# Tuning a minibinder against a prevent-host-death protein

The target is a prevent-host-death family protein from Actinomycetes, or possibly one domain of it. Its binding site spans several strands, an acidic helix face and neighbouring loops. All structures and binding effects described here come from computation, not laboratory measurement.

Target sequence: MSPRLSHARPKWPYAHPSSQVRHVLEVLTLPRQAGADPWEAGMSAVHYDSYTEARAHLKDLLDAAEQGRVATVRRDSATTAVVDVKRLRHFLASIVPSRAQVVPEAGGWSVFIAGLPVSADGASFDEAITEMIDALREYAEDWQERLLNAPNHRDNWGLVQLISLSDDEQLRDWLVGAAR

Starting binder: MRNPYLLLNEDYNYYREYGIPDFDEERIQRFARRLFILAARDWDSDDLREAARFLDRRIDALEDDDDDDDDTRIKLEIARGFREAAEDRLRRR

This is the structural model for those sequences.
């Protein structure tokens, strides 16, 4: 197995400058109580220093995440983010490229990703892709249950999140390289 | 003979060690099928027929083994998964 094929994945996270500009404009257009300068009011981020505080303001935390704002909770030594699923999935799809190879062969099609135990085949293109989606979902499930600390799998967090947050049509589009 | 077991290396040994013992027979066979598809992606029909004959002999030997521990169970179901994948590919040819 060639280590050069799998270790070249982009490092997390990359922020796109245009999305940051859009969020600033959205914050500036939100209704506000009188007197506060929106950018000076810290309206782009929500943070709670404890579980108890976050629980008391859960609606505000979730609303901030849905609006695309930074939403975080500190619990002991760990800080956790709450993130809108559609935005997270879109970002992951943009930085976790499908490296699937879809190959015609005698009597059918094969699909595989080098460096992962994920492959499928079928008599038709659609059958092979459907079987590949099933294989990806089983891998993501195995990863979350038992592989997240395995040295050769632990860096696949982004891939596993993308699989878990995608429906079948989204995974199909990702496998065949459709623009997002 | 082309060897379908070549991909049982350190990477797939972690999968074997951390995952496969908890799998039922059908799940072990699906894992094996997926390994076989990857391993055999450039094999011709003669390679597939030779592997199928080898796998038939291996399955017979494992079925005759009186040892019923997890290691023998896993080996048997991997061989069965490989054999089914070889047969499926031959049927399409």
């Amino acid at each position: 197995m060639s280590p050069r094929l799998s270790h070249a994945r982009p490092k997390w996270p990359y922020a796109h400058p245009s999305s940051q500009v859009r969020h600033v404009l959205e914050v500036l257009t939100l209704p506000r109580q009188a007197g506060a300068d929106p950018w000076e009011a810290g309206m782009s981020a929500v943070h709670y220093d404890s579980y108890t505080e976050a629980r008391a303001h859960l609606k505000d935390l979730l609303d901030a995440a849905e609006q695309g704002r930074v939403a975080t909770v500190r619990r002991d030594s760990a800080t956790t983010a709450v993130v809108d699923v559609k935005r997270l999935r879109h970002f992951l799809a943009s930085i976790v490229p499908s490296r699937a190879q879809v190959v015609p062969e005698a009597g059918g099609w094969s699909v595989f990703i080098a460096g992962l135990p994920v492959s499928a085949d079928g008599a038709s293109f659609d059958e092979a892709i459907t079987e590949m989606i099933d294989a990806l979902r089983e891998y993501a499930e195995d990863w979350q249950e038992r592989l997240l600390n395995a040295p050769n799998h632990r860096d696949n967090w982004g891939l596993v999140q993308l699989i878990s947050l995608s429906d079948d049509e989204q995974l199909r589009d990702w496998l065949v390289g459709a623009a997002r | 003979m082309r060897n379908p077991y070549l991909l049982l290396n350190e990477d797939y040994n972690y999968y074997r060690e951390y995952g496969i013992p908890d799998f039922d027979e059908e799940r072990i066979q699906r894992f094996a099928r997926r390994l076989f598809i990857l391993a055999a992606r450039d094999w011709d029909s003669d390679d597939l027929r030779e592997a199928a004959r080898f796998l038939d002999r291996r399955i017979d030997a494992l079925e005759d083994d009186d040892d019923d521990d997890d290691d023998t169970r896993i080996k048997l179901e991997i061989a069965r998964g490989f054999r089914e994948a070889a047969e499926d590919r031959l049927r399409r040819r």

The binder has 93 residues, so every residue numbered above 100 belongs to the target. Binder helix 1 lies against P117, L147 and N152, helix 2 runs from E138 to F112 and S119–D121, and helix 4 reaches E105 and D121. Each variant mutates the baseline, meaning the best design so far, and its mutations carry forward only if it becomes the new baseline.

## Variant 1

Problem. Loop residue N9 makes no lasting contact, Y18 on helix 1 grazes R146 and L147, and terminal R93 grazes A106. How would you describe the impact of N9S, Y18W and R93E on binding?

Solution. Negative, by prediction. W18 rests against A150, while S9 stays free and E93 still grazes A106, but R89 loses its salt bridge to D121. Reversing a charge near this acidic patch may outweigh the added packing.

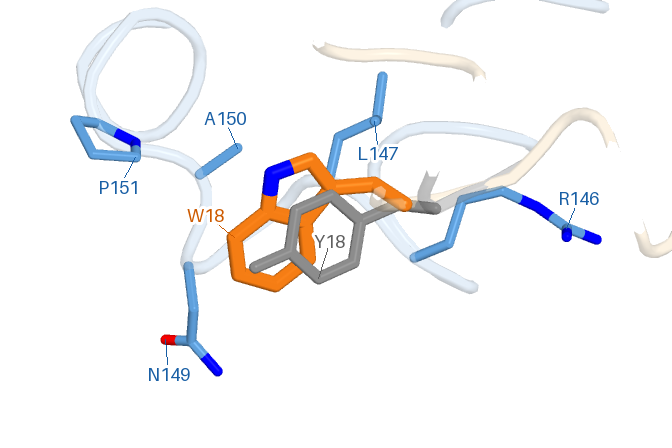
Y18W near target R146, L147 and A150, with the old side chain gray, the new one orange and target residues blue. Dashes in these pictures mark polar contacts in a single prediction; only those that persist from model to model count as bonds in the text.

## Variant 2

Problem. I37 on helix 2 lies across S119, A120 and D121, while N9 has no partner. Evaluate the effect of N9M and I37N on affinity.

Solution. Predicted affinity decreases sharply. The binder cannot be placed reliably, so its new contacts are unknown. Polar asparagine probably covers the target strand less well than isoleucine.

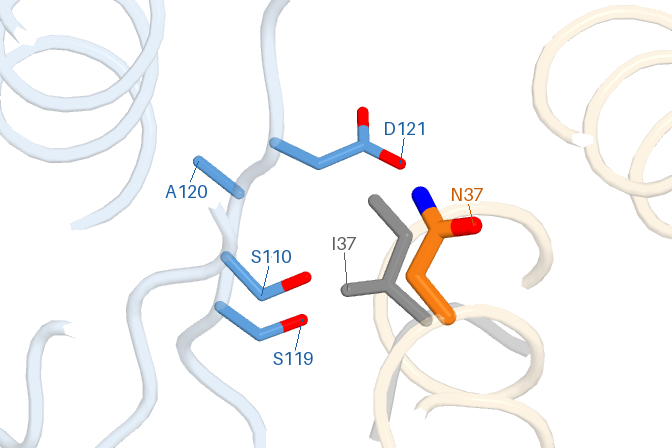
I37N overlaid on the baseline pose, beside target S110 and S119–D121.

## Variant 3

Problem. R89 on helix 4 forms salt bridges with E105 and D121, whereas I20 (helix 1) and R73 (helix 4) lack steady contacts. Say what I20D, R73Q and R89I do to the interaction.

Solution. They greatly loosen the modelled interaction, leaving no trustworthy pose. Each mutation makes the binder more negative, which plausibly suits an acidic site poorly.

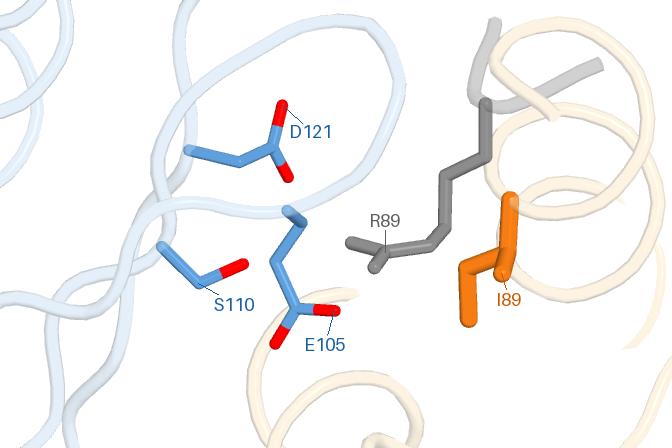
R89I beside target E105, S110 and D121.

## Variant 4

Problem. R27 on helix 2 leans on E138 and pairs with both E138 and D142, while I20 is unengaged. Classify the I20F, R27K variant as affinity-enhancing, affinity-reducing or neutral.

Solution. Affinity-enhancing, as computed, so it becomes the baseline. K27 keeps both salt bridges and F20 brushes R146. Lysine evidently supplies enough positive charge, but these small contact changes do not clearly explain the gain.

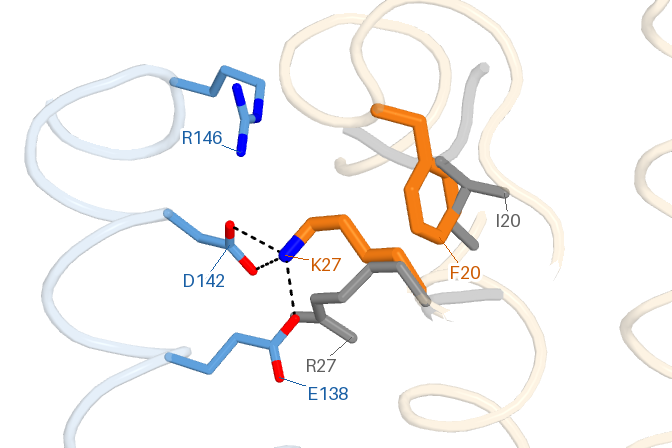
R27K and I20F with target E138, D142 and R146.

## Variant 5

Problem. On helix 1, Y15 rests on L147 and P21 on R146. Is it true that Y15M and P21D would leave binding unaffected?

Solution. No, binding is expected to drop. Neither new residue holds a contact and the binder shifts, although R93 gains a salt bridge to E105. The two lost rings may help seat helix 1 against the target loop.

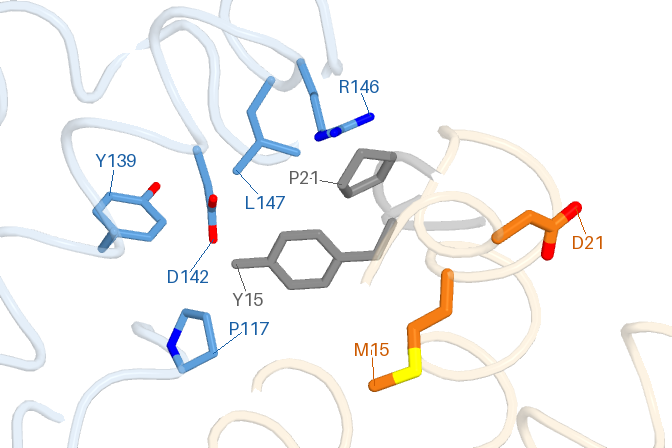
Y15M and P21D with target P117, D142, R146 and L147.

## Variant 6

Problem. Y18 now lies against A150, and loop residue R41 against F112. Are Y18A and R41Y likely to make the binder stickier?

Solution. No, predicted binding is about the same, and the baseline stays. A18 only skims R146, L147 and H153, while Y41 meets V103 and F112. R92 gains a hydrogen bond to the G107 backbone, and R93 pairs with E105. Gains and losses may cancel, or both positions may be tolerant.

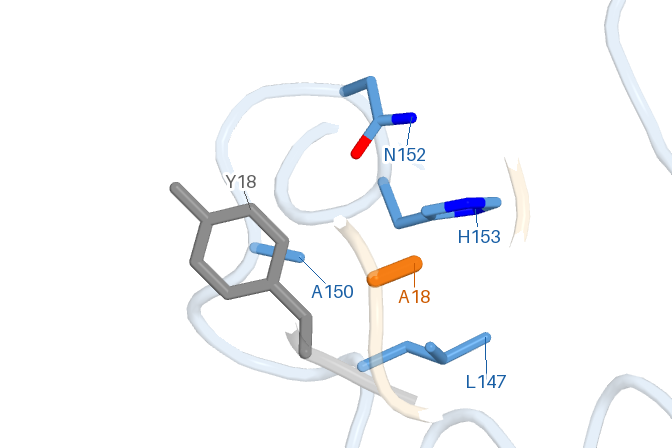
Y18A near target L147, A150 and H153, with the baseline overlaid on the variant's pose.

## Variant 7

Problem. Y15 contacts L147, while R92 on helix 4 sits against G107 and pairs with D121. How would you describe the impact of Y15I and R92K?

Solution. Strongly negative, the prediction says. I15 loses contact, and K92 merely brushes G107, without the salt bridge. Nearby, Y18 takes up L147 and D22 replaces P21 against R146. Isoleucine and lysine probably lack the reach of the originals, though their shares of the loss cannot be separated.

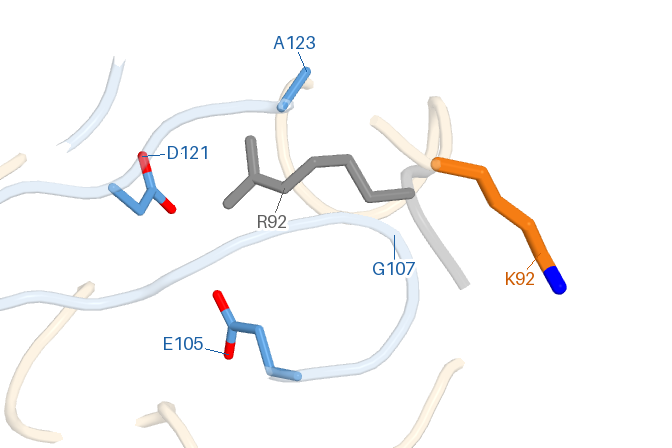
R92K with target E105, G107 and D121.

## Variant 8

Problem. Neither loop residue D42 nor D88 on helix 4 touches the target consistently. Evaluate the effect of D42G and D88R on affinity.

Solution. Computed affinity increases, giving a new baseline. G42 grazes E105 and R88 has no steady partner, but R41 now packs and pairs with E105, and L38 reaches S119. Removing two carboxylates likely eases repulsion from the acidic site, and glycine may let the loop adjust.

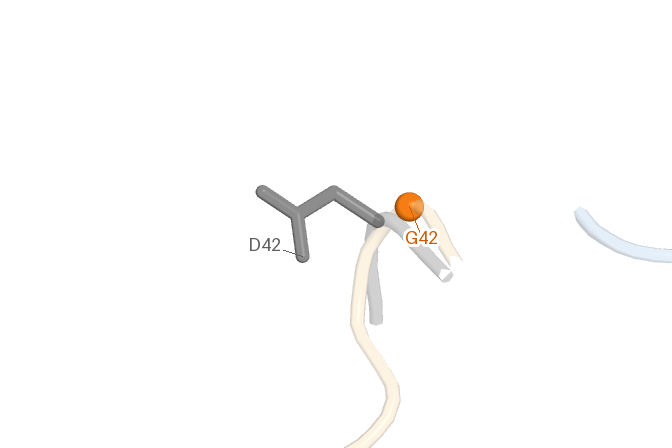
D42G, with no target residue close enough to draw.

## Variant 9

Problem. P21 contacts R146, I37 covers S119–D121, and R41 lies on F112 while pairing with E105. Say what P21D, I37V and R41E do to the interaction.

Solution. They are predicted to loosen it greatly. V37 and E41 still meet the strand and F112 respectively, but D21 is detached and the pose moves, breaking the K27–E138 bridge and the Y18–R146 backbone hydrogen bond. Since variant 6 tolerates neutral tyrosine at position 41, repulsion between E41 and E105 is a reasonable suspect, alongside the lost proline.

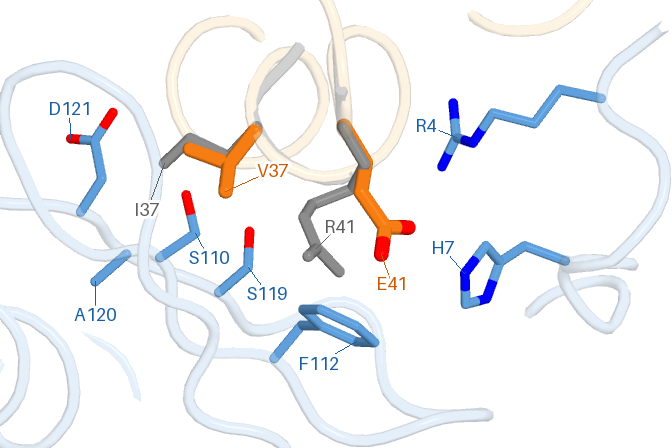
I37V and R41E near target F112 and S119–D121, with the baseline overlaid on the variant's pose.

## Variant 10

Problem. E77 and A85 on helix 4 have no regular target partners. Classify the E77A, A85V variant as affinity-enhancing, affinity-reducing or neutral.

Solution. Affinity-reducing, as modelled. V85 edges up to D121, R92 moves its packing from D121 to G107, and Y18 and P21 lose contacts with R146. Valine may crowd the area around D121, though E77A could also contribute.

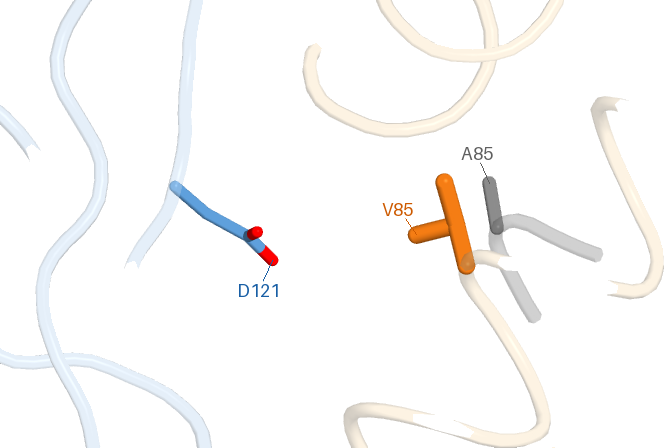
A85V beside target D121.

## Variant 11

Problem. On helix 2, I37 covers S119–D121 and L38 touches F112 and S119. R92 lies against G122 and pairs with D121. Is it true that I37L, L38W and R92Q would leave binding unaffected?

Solution. No, predicted binding falls steeply, and no dependable pose emerges. Tryptophan may be too bulky beside F112, leucine branches differently from isoleucine, and glutamine cannot form a salt bridge. Any of these could be responsible.

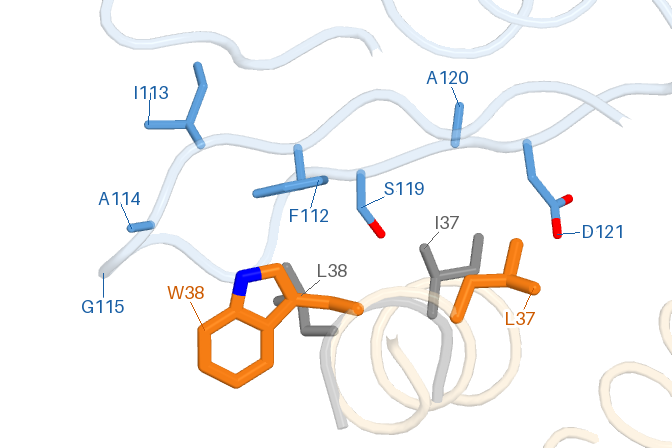
L38W and I37L overlaid on the baseline pose, near target F112 and S119–D121.

## Variant 12

Problem. Y15 now nestles among P117, D142 and L147, with P21 on R146 and I37 on S119–D121. Are Y15F, P21Y and I37T likely to make the binder stickier?

Solution. No, it is expected to be less sticky. T37 keeps the strand contacts, adds S110 and hydrogen-bonds to D121, but F15 and Y21 disengage. The binder shifts, bringing D22 and F23 to R146. The new hydrogen bond apparently cannot repay the losses on helix 1.

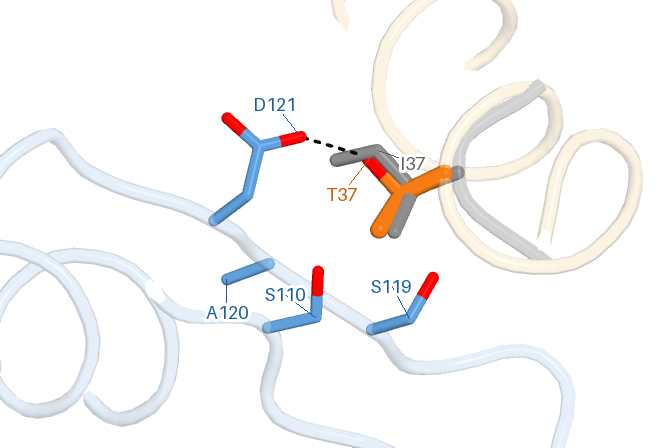
I37T near target S110 and S119–D121, with the baseline overlaid on the variant's pose.

## Variant 13

Problem. On helix 1, D11 lightly touches P117, N152 and H153, and Y14 lies along A150–N152. How would you describe the impact of D11I and Y14L?

Solution. Very negative, by prediction. Neither replacement keeps a stable contact. This target loop seems to prefer polar groups and a broad ring to branched hydrocarbons.

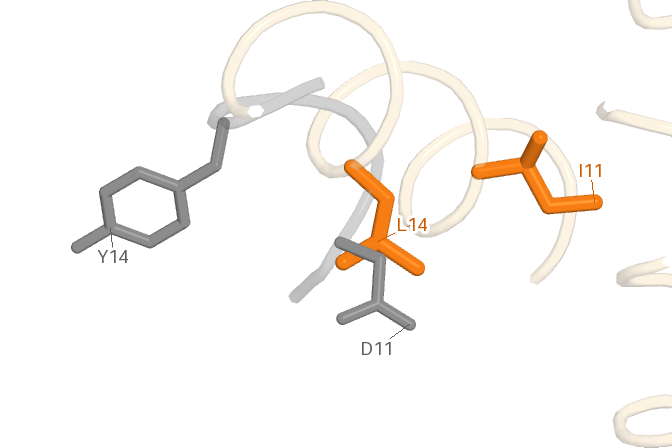
Y14L and D11I, with the baseline overlaid on the variant's pose and no target residue near enough to draw.

## Variant 14

Problem. R89 pairs with E105 and D121 and hydrogen-bonds to S110, while R93 rests on A106. Evaluate the effect of R89N and R93I on affinity.

Solution. Modelled affinity decreases. N89 only skims A106 and D121, and I93 skims A106. A new G19–R146 backbone hydrogen bond and R92 packing against G107 do not compensate, probably because two positive charges have left an acidic patch.

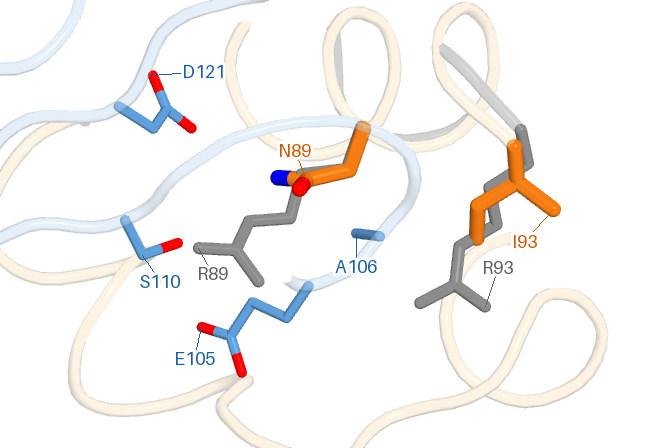
R89N and R93I with target E105, A106, S110 and D121.

## Variant 15

Problem. Y15 contacts P117, D142 and L147, and K27 bridges E138 and D142. Say what Y15F and K27Y do to the interaction.

Solution. They loosen the computed interaction severely. Y27 lies on D142 and R146 but cannot form salt bridges, and new D24–R146 and R30–D142 pairs fail to make up the loss. F15 again disengages, suggesting that the Y15 hydroxyl matters as well as the charge at position 27.

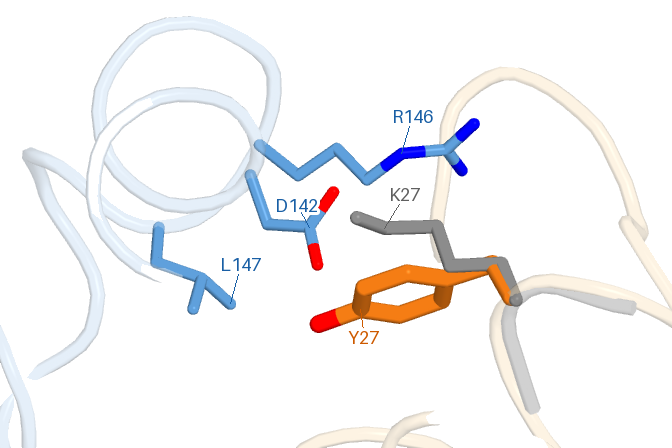
K27Y near target D142, R146 and L147, with the baseline overlaid on the variant's pose.

## Variant 16

Problem. L38 touches F112 and S119, while R58 (helix 3) and D70 (helix 4) make no lasting contact. Classify the L38Q, R58E, D70E variant as affinity-enhancing, affinity-reducing or neutral.

Solution. Affinity-enhancing, as predicted, and it becomes the baseline. Q38 stays against F112 and hydrogen-bonds to the L116 backbone. R88 now pairs with D121 and R92 regains G107, while R41 and R89 give up their bridges to E105. Glutamine's combination of packing and hydrogen bonding is a plausible cause, though no variant isolates it.

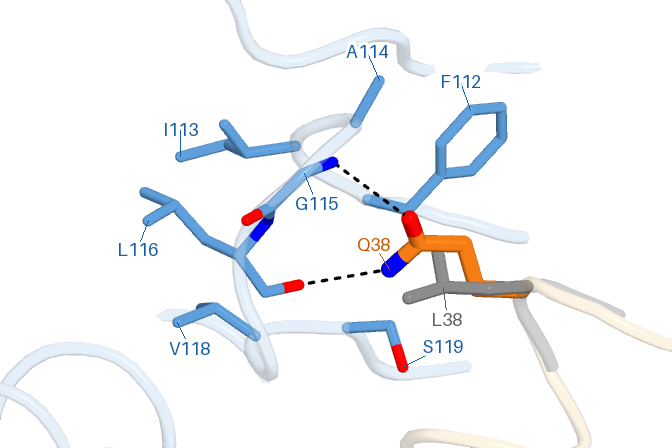
L38Q with target F112, L116 and S119.

## What the target wants

Variant 16 is the best design overall, with predicted binding far better than the start. It carries I20F, R27K, L38Q, D42G, R58E, D70E and D88R.

Final binder: MRNPYLLLNEDYNYYREYGFPDFDEEKIQRFARRLFIQAARGWDSDDLREAARFLDREIDALEDDDDDDEDTRIKLEIARGFREAAERRLRRR

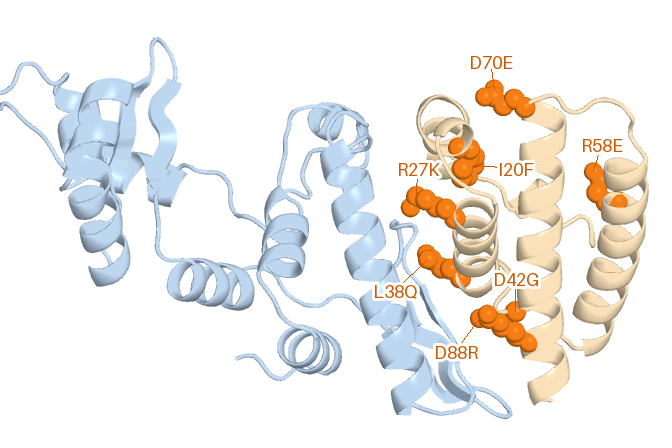
The final complex, with the target pale blue, the binder pale orange and side chains that differ from the start as orange spheres.

Because every variant combines mutations, preferences at single positions are inferences. On helix 1, the predictions favor polar D11 hydrogen-bonding to N152 and H153, aromatic Y14 against A150 and P151, and tyrosine at position 15, which meets L147 and hydrogen-bonds to D142. On helix 2, they favor positive K27 facing E138 and D142, supported by R30 and R34, which are never varied. Isoleucine suits position 37 on the target strand, and glutamine suits position 38 beside F112. On helix 4, they favor arginines around D121: R92, and R88, which also reaches E131.

The predictions disfavor acidic residues near the target's carboxylates, stripping positive charge from the end of helix 4, extra bulk at positions 38 and 85, and replacing Y15, P21 or I37, even when the substitution looks conservative.